Designing a helical minibinder against a bacterial DUF3795 domain-containing protein

The site on this bacterial DUF3795 domain-containing protein posed a problem of mixed chemistry. Acidic and basic side chains lay among a few hydrophobic ones, across both helices and loops. A binder had to cover the nonpolar surface while making up for the water it stripped from nearby charges. All structures and effects on binding described here came from computation, not experiment.

Target sequence: MMEEILTRCGYRCDLCLAYRPNVEAYPSNQQTLSDGWHKYFGFRIPPEQIICDGCMANEPGLIDTACPVRPCVIERGYANCSQCPDYGCEKLVERLVVYEDIAARAGGAIPEEDRTRFIAPYENQRRLEQLRREAH

Starting binder, 76 residues: RFIRRGQEQVEQQEEREEIEQRIEILLRILVRLIRLLKRLLSNSKNDPMKIIFTIIKIITTARQIIRLIEELEEMQ

In the starting model, the binder's first helix ran past the target's Arg133, Tyr87, Gly88, Val93, Glu90 and Glu94, while its second helix lay against Asp101, Ile102 and Arg105. Each mutant was built on the baseline, meaning the best design so far, and compared with it. All mutations were in the binder.

R39N+K50N made the modelled interaction much weaker. The binder's Arg39 had formed a salt bridge with the target's Glu90, and Lys50 had grazed Glu94. Removing two positive charges beside these acids probably cost electrostatic attraction, but the mutant could not be placed reliably, so its contacts were unknown.

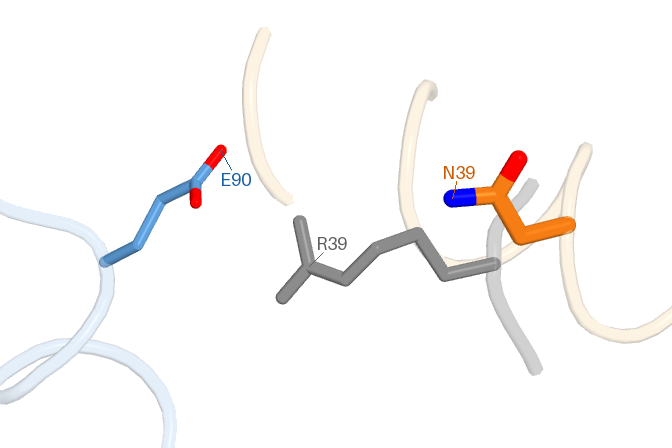
R39N near the target's Glu90, with the old side chain gray, the new one orange and target residues blue, as in all the close-ups. Here and below, any dashes link polar atoms that lie close in one sampled model; some don't hold up in repeat predictions, and the text doesn't count them.

With Q21N+L36R, predicted affinity decreased. The binder's Gln21 had only brushed the target's His136, whereas Leu36 had rested against Glu94. Arginine might seem a natural partner for that glutamate, but no dependable pose emerged to show a pairing, and either mutation could have been responsible.

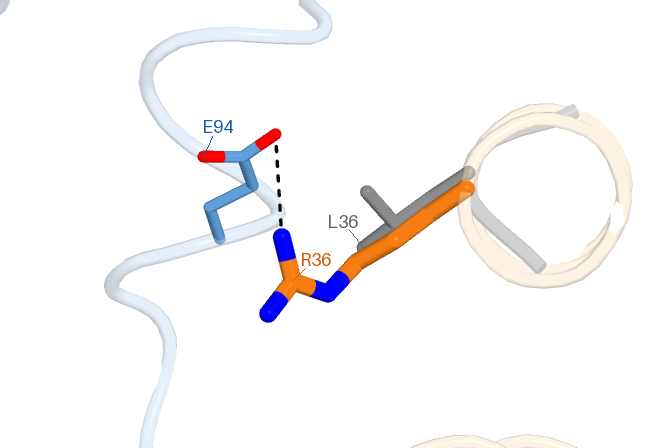
L36R beside the target's Glu94.

The modelled interface deteriorated with I29Q+M49N. The binder's Ile29 had packed against the target's Val93, and Met49 against Arg105. Both became polar amides, which are costlier to bury, so poorer hydrophobic packing was a plausible cause, although the binding mode was uncertain.

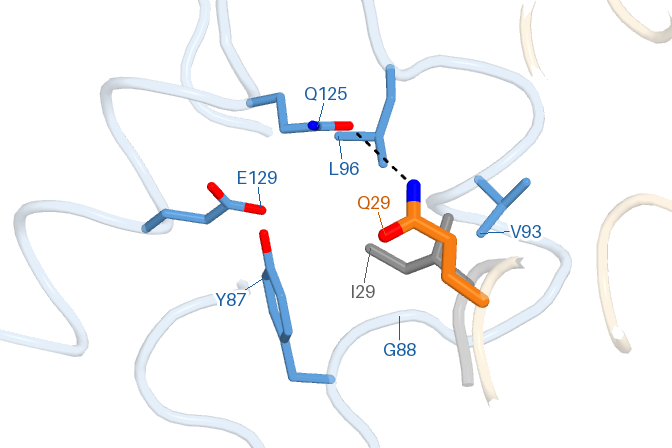
I29Q among the target's Tyr87, Gly88, Val93 and Leu96.

I29E+R32M sharply decreased predicted affinity. A carboxylate replaced the isoleucine facing the target's Val93, and methionine could not reproduce the hydrogen bond from the binder's Arg32 to the Gly88 backbone. Charge against a nonpolar patch was a likely liability, but without a trustworthy pose the two effects could not be separated.

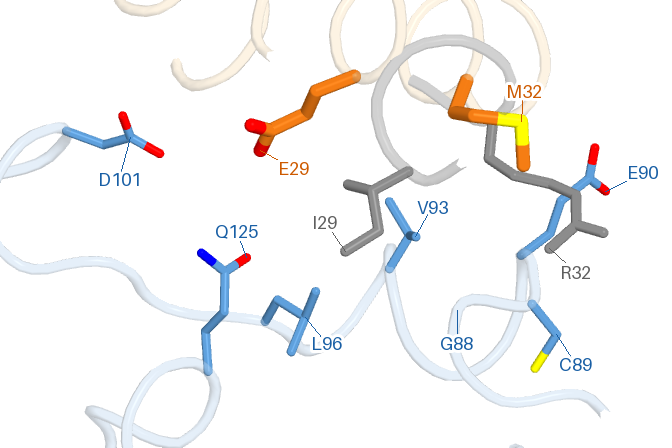
R32M and I29E with the target's Gly88, Cys89, Glu90 and Val93.

L26H+R28E gave a weaker modelled interaction and no convincing placement. Both residues had been peripheral, Leu26 near the target's Gln125 and Glu129, and Arg28 near Pro85 and Tyr87. Such light contacts did little to explain the loss, though reversing a charge beside an acidic loop may have contributed.

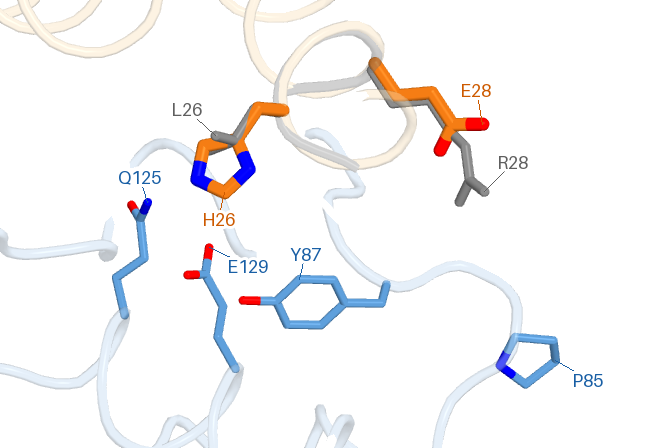
L26H and R28E with the target's Pro85, Tyr87, Gln125 and Glu129.

Predicted affinity also decreased for K50N+F53T. The binder's Phe53 had spanned the target's Phe41, Ile102 and Arg105, far more surface than threonine could cover. That made the missing ring a reasonable suspect, but the pose was unresolved and Lys50 had lost its charge too.

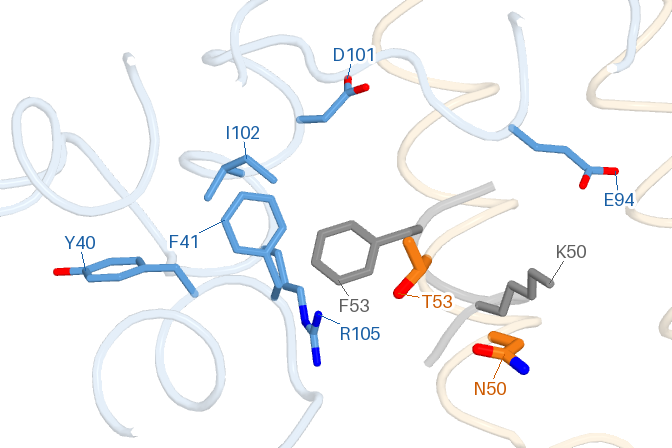
F53T and K50N with the target's Phe41, Glu94, Ile102 and Arg105.

L26I+R39K caused the modelled interface to deteriorate. Locally, little changed: Ile26 still skimmed the target's Gln125 and Glu129, and Lys39 kept the salt bridge to Glu90. Elsewhere, the binder's Phe53 lost the target's Phe41 and Ile102, and Met49 lost Arg105. New packing by the binder's Arg22, Ile29 and Thr60 apparently did not compensate, suggesting that even conservative mutations could shift how the other helix sat.

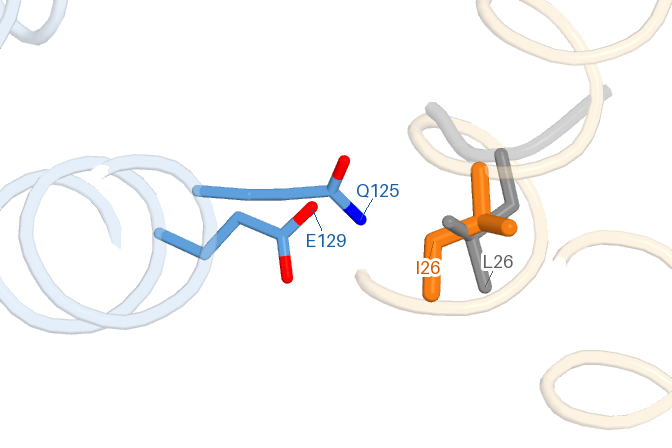
L26I next to the target's Gln125 and Glu129.

Q21E+T60N made the modelled interaction much stronger. Where Gln21 had only approached the target's His136, Glu21 hydrogen-bonded to it, bringing an acid to a region that also held Arg132 and Arg133. On the second helix, Asn60 preserved the hydrogen bond that Thr60 had made to the target's Asp101, perhaps with better geometry. Neither mutation was tested alone, and both were carried into the new baseline.

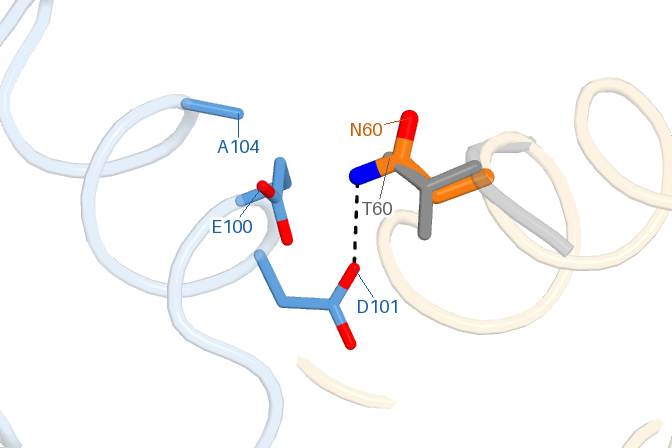
T60N with the target's Glu100, Asp101 and Ala104.

M49F left predicted affinity essentially unchanged. Methionine had packed on the target's Arg105, and phenylalanine reached Phe41 and Gly42 as well. The ring was accommodated, but touching more residues brought no evident benefit, and Met49 stayed.

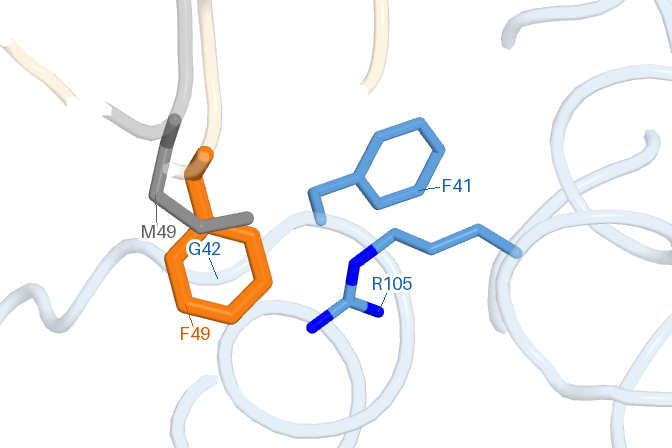
M49F beside the target's Phe41, Gly42 and Arg105.

With I29V+R35K, the modelled interface deteriorated markedly. Val29 still packed on the target's Val93 and also met Leu96, while Lys35 gave up the marginal contact Arg35 had with Glu90. The binder's Arg39 even gained a salt bridge to the target's Glu94. These contacts did not account for so large a loss, though valine's smaller volume and poorer helix propensity might have mattered.

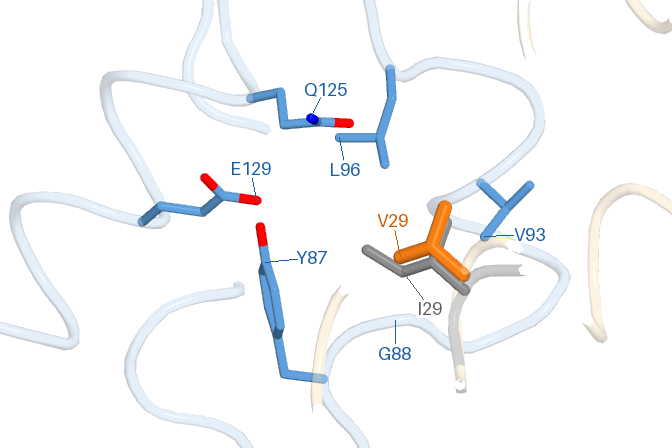
I29V among the target's Gly88, Val93 and Leu96.

E18L+K38I made no appreciable difference to the modelled interaction. The binder's Glu18 had packed and formed a salt bridge with the target's Arg133, and leucine did neither. Position 38 had no stable contact before or after. The ion pair therefore seemed dispensable, perhaps because water competed for it. Neither mutation was kept.

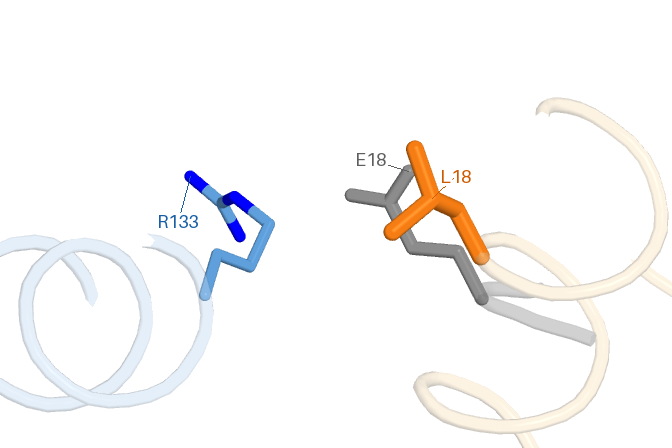
E18L near the target's Arg133.

R28P+I56L produced a large decrease in predicted affinity, with no reliable pose. The binder's Arg28 had sat near the like charge of the target's Arg132, and Ile56 had packed on Asp101 and Arg105. Proline removed that repulsion, but it lacks a backbone NH and probably disrupted the first helix. The result thus said little about leucine at 56.

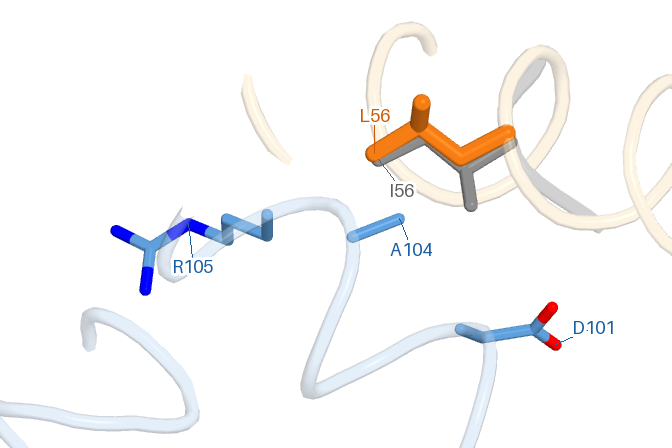
I56L with the target's Asp101, Ala104 and Arg105.

The modelled interaction became far weaker with I29V+N60E, and the binder's position was again uncertain. Besides shrinking the side chain against the target's Val93, this mutant replaced the hydrogen-bond partner of Asp101 with another acid, which probably repelled it. Valine at 29 had now appeared in two large losses, though never alone.

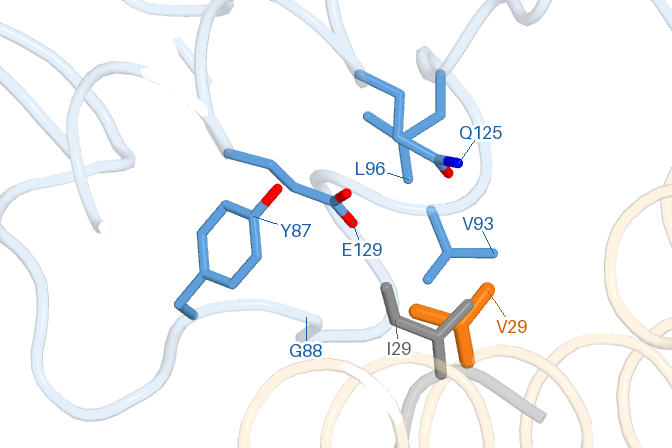
I29V with the target's Tyr87, Val93 and Leu96.

Q64K increased predicted affinity. Gln64 had made no persistent contact, and Lys64 only grazed the target's Gln125, while the bond from the binder's Glu21 to the target's His136 disappeared. Direct contacts thus offered little explanation, but longer-range attraction to the target's nearby Glu129 was plausible. Lys64 joined the baseline.

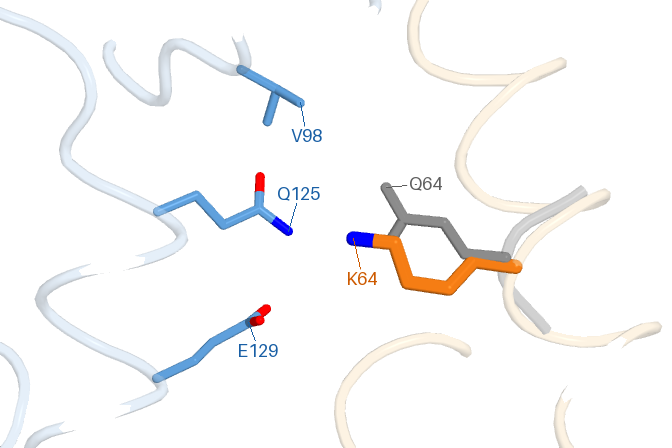
Q64K near the target's Val98, Gln125 and Glu129.

For R32Y+I56E, the modelled interface deteriorated badly. Tyr32 lost arginine's hydrogen bond to the target's Gly88 backbone but packed along Gly88, Cys89, Glu90 and Val93. Glu56 kept isoleucine's contact with the target's Arg105, without forming a salt bridge, and lost Asp101. The binder's Met49 also left the target's Gly42. An acid so near Asp101 was a likely problem, although tyrosine could have contributed.

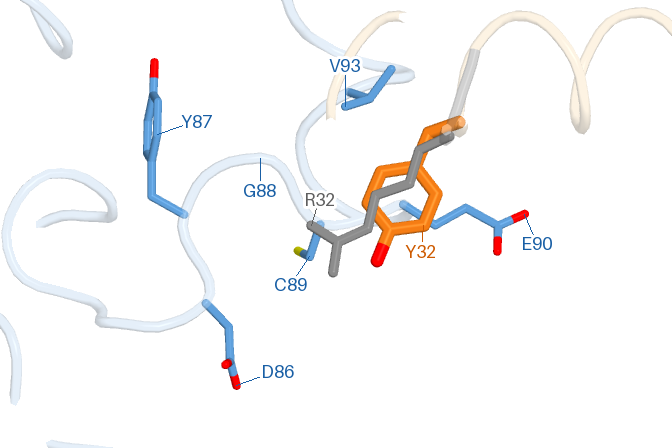
R32Y along the target's Gly88, Cys89, Glu90 and Val93.

I56F decreased predicted affinity substantially. Isoleucine had packed on the target's Asp101 and Arg105, whereas phenylalanine lay on Ala104 and Arg105. The binder's Glu21 regained its bond to the target's His136, but this did not rescue the mutant. As a single mutation, it suggested that hydrophobicity was not enough at 56 and that shape mattered. Like glutamate, the ring had given up contact with Asp101.

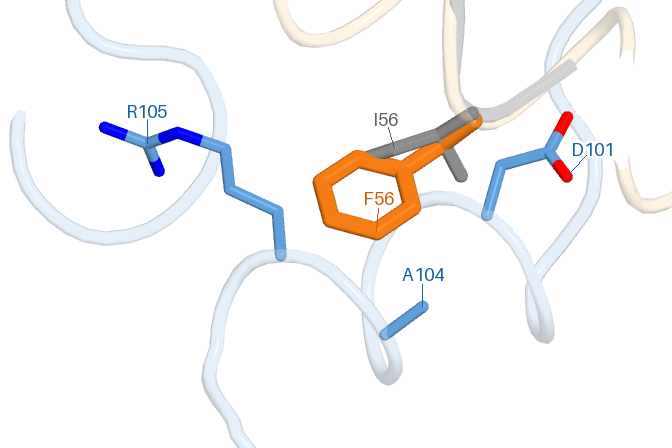
I56F against the target's Asp101, Ala104 and Arg105.

After R28K, the modelled interaction was about as strong as before. Arg28 had been close to the target's Arg132, while Lys28 formed a salt bridge with Asp86 and a hydrogen bond to the Tyr87 backbone. Meanwhile, a baseline salt bridge from the binder's Lys50 to the target's Glu94 was lost. The changes may have cancelled, and Arg28 was retained.

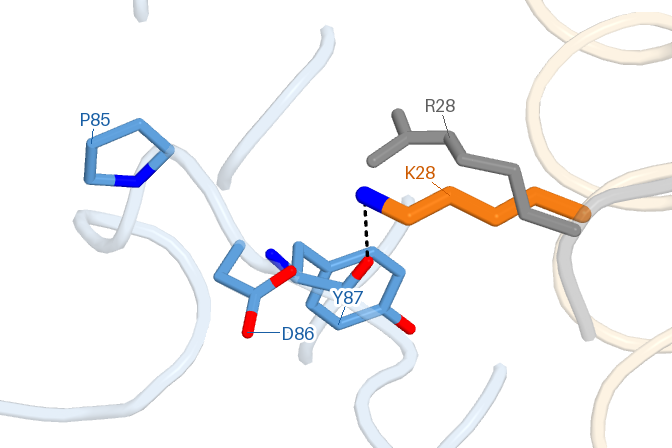
R28K with the target's Pro85, Asp86 and Tyr87.

R32L+K57R improved the modelled interface. Leu32 traded arginine's bond to the target's Gly88 backbone for packing on Cys89, Glu90 and Val93. Arg57 still lay against the target's Asp101 but lacked lysine's salt bridge, and its backbone hydrogen bond moved from Leu96 to Val93. The binder's Phe53 gained packing on Asp101, while Met49 lost the target's Gly42 and Arg105, and Lys50 lost its bridge to Glu94. A closer fit around Val93 may have outweighed those losses. The pair was kept, with the credit undivided.

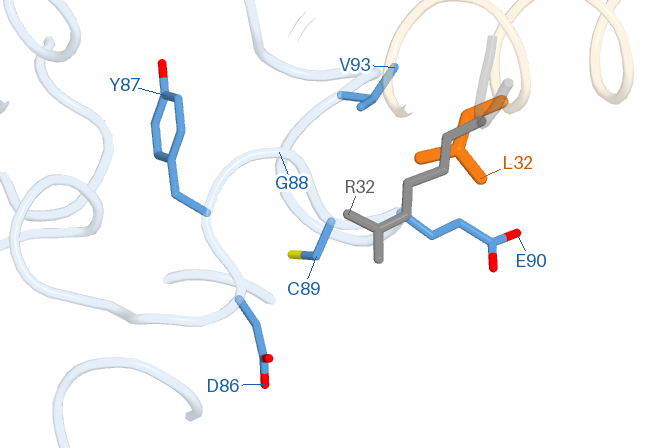
R32L beside the target's Gly88, Cys89, Glu90 and Val93.

That mutant was the best design overall, carrying Q21E+R32L+K57R+T60N+Q64K. Its predicted affinity was far higher than that of the starting binder, and its interface was modelled with confidence. In this model, the binder's Glu21 and Lys64 formed salt bridges with the target's Arg132 and Glu129, respectively.

Final binder: RFIRRGQEQVEQQEEREEIEERIEILLRILVLLIRLLKRLLSNSKNDPMKIIFTIIRIINTARKIIRLIEELEEMQ

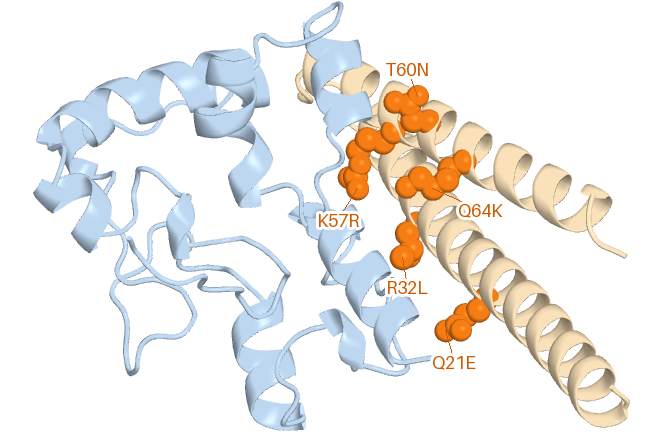
The final complex, with the target pale blue, the binder pale orange and side chains that differ from the start shown as orange spheres.

Taken together, the predictions favored a binder that gripped two patches. On the first helix, aliphatic Ile29, Leu32 and Leu33 covered the target's Val93, flanked by Ile25 on Tyr87 and Leu36 on Glu94. On the second, aromatic Phe53 and branched Ile56 packed along the target's Asp101 to Arg105 stretch, with Arg57 donating a hydrogen bond to the Val93 backbone and neutral Asn60 one to Asp101. Around these patches, the favored charges were an acid at binder position 21 and bases at 39 and 64, while the salt bridge from position 18 appeared optional.

The predictions argued against smaller or polar residues at 29 and 53, acids at 56 or 60, removal of the positive charges at 39 and 50, and proline within the first helix, although all those lessons came from paired mutations. The clearest single results favored lysine over glutamine at 64 and isoleucine over phenylalanine at 56.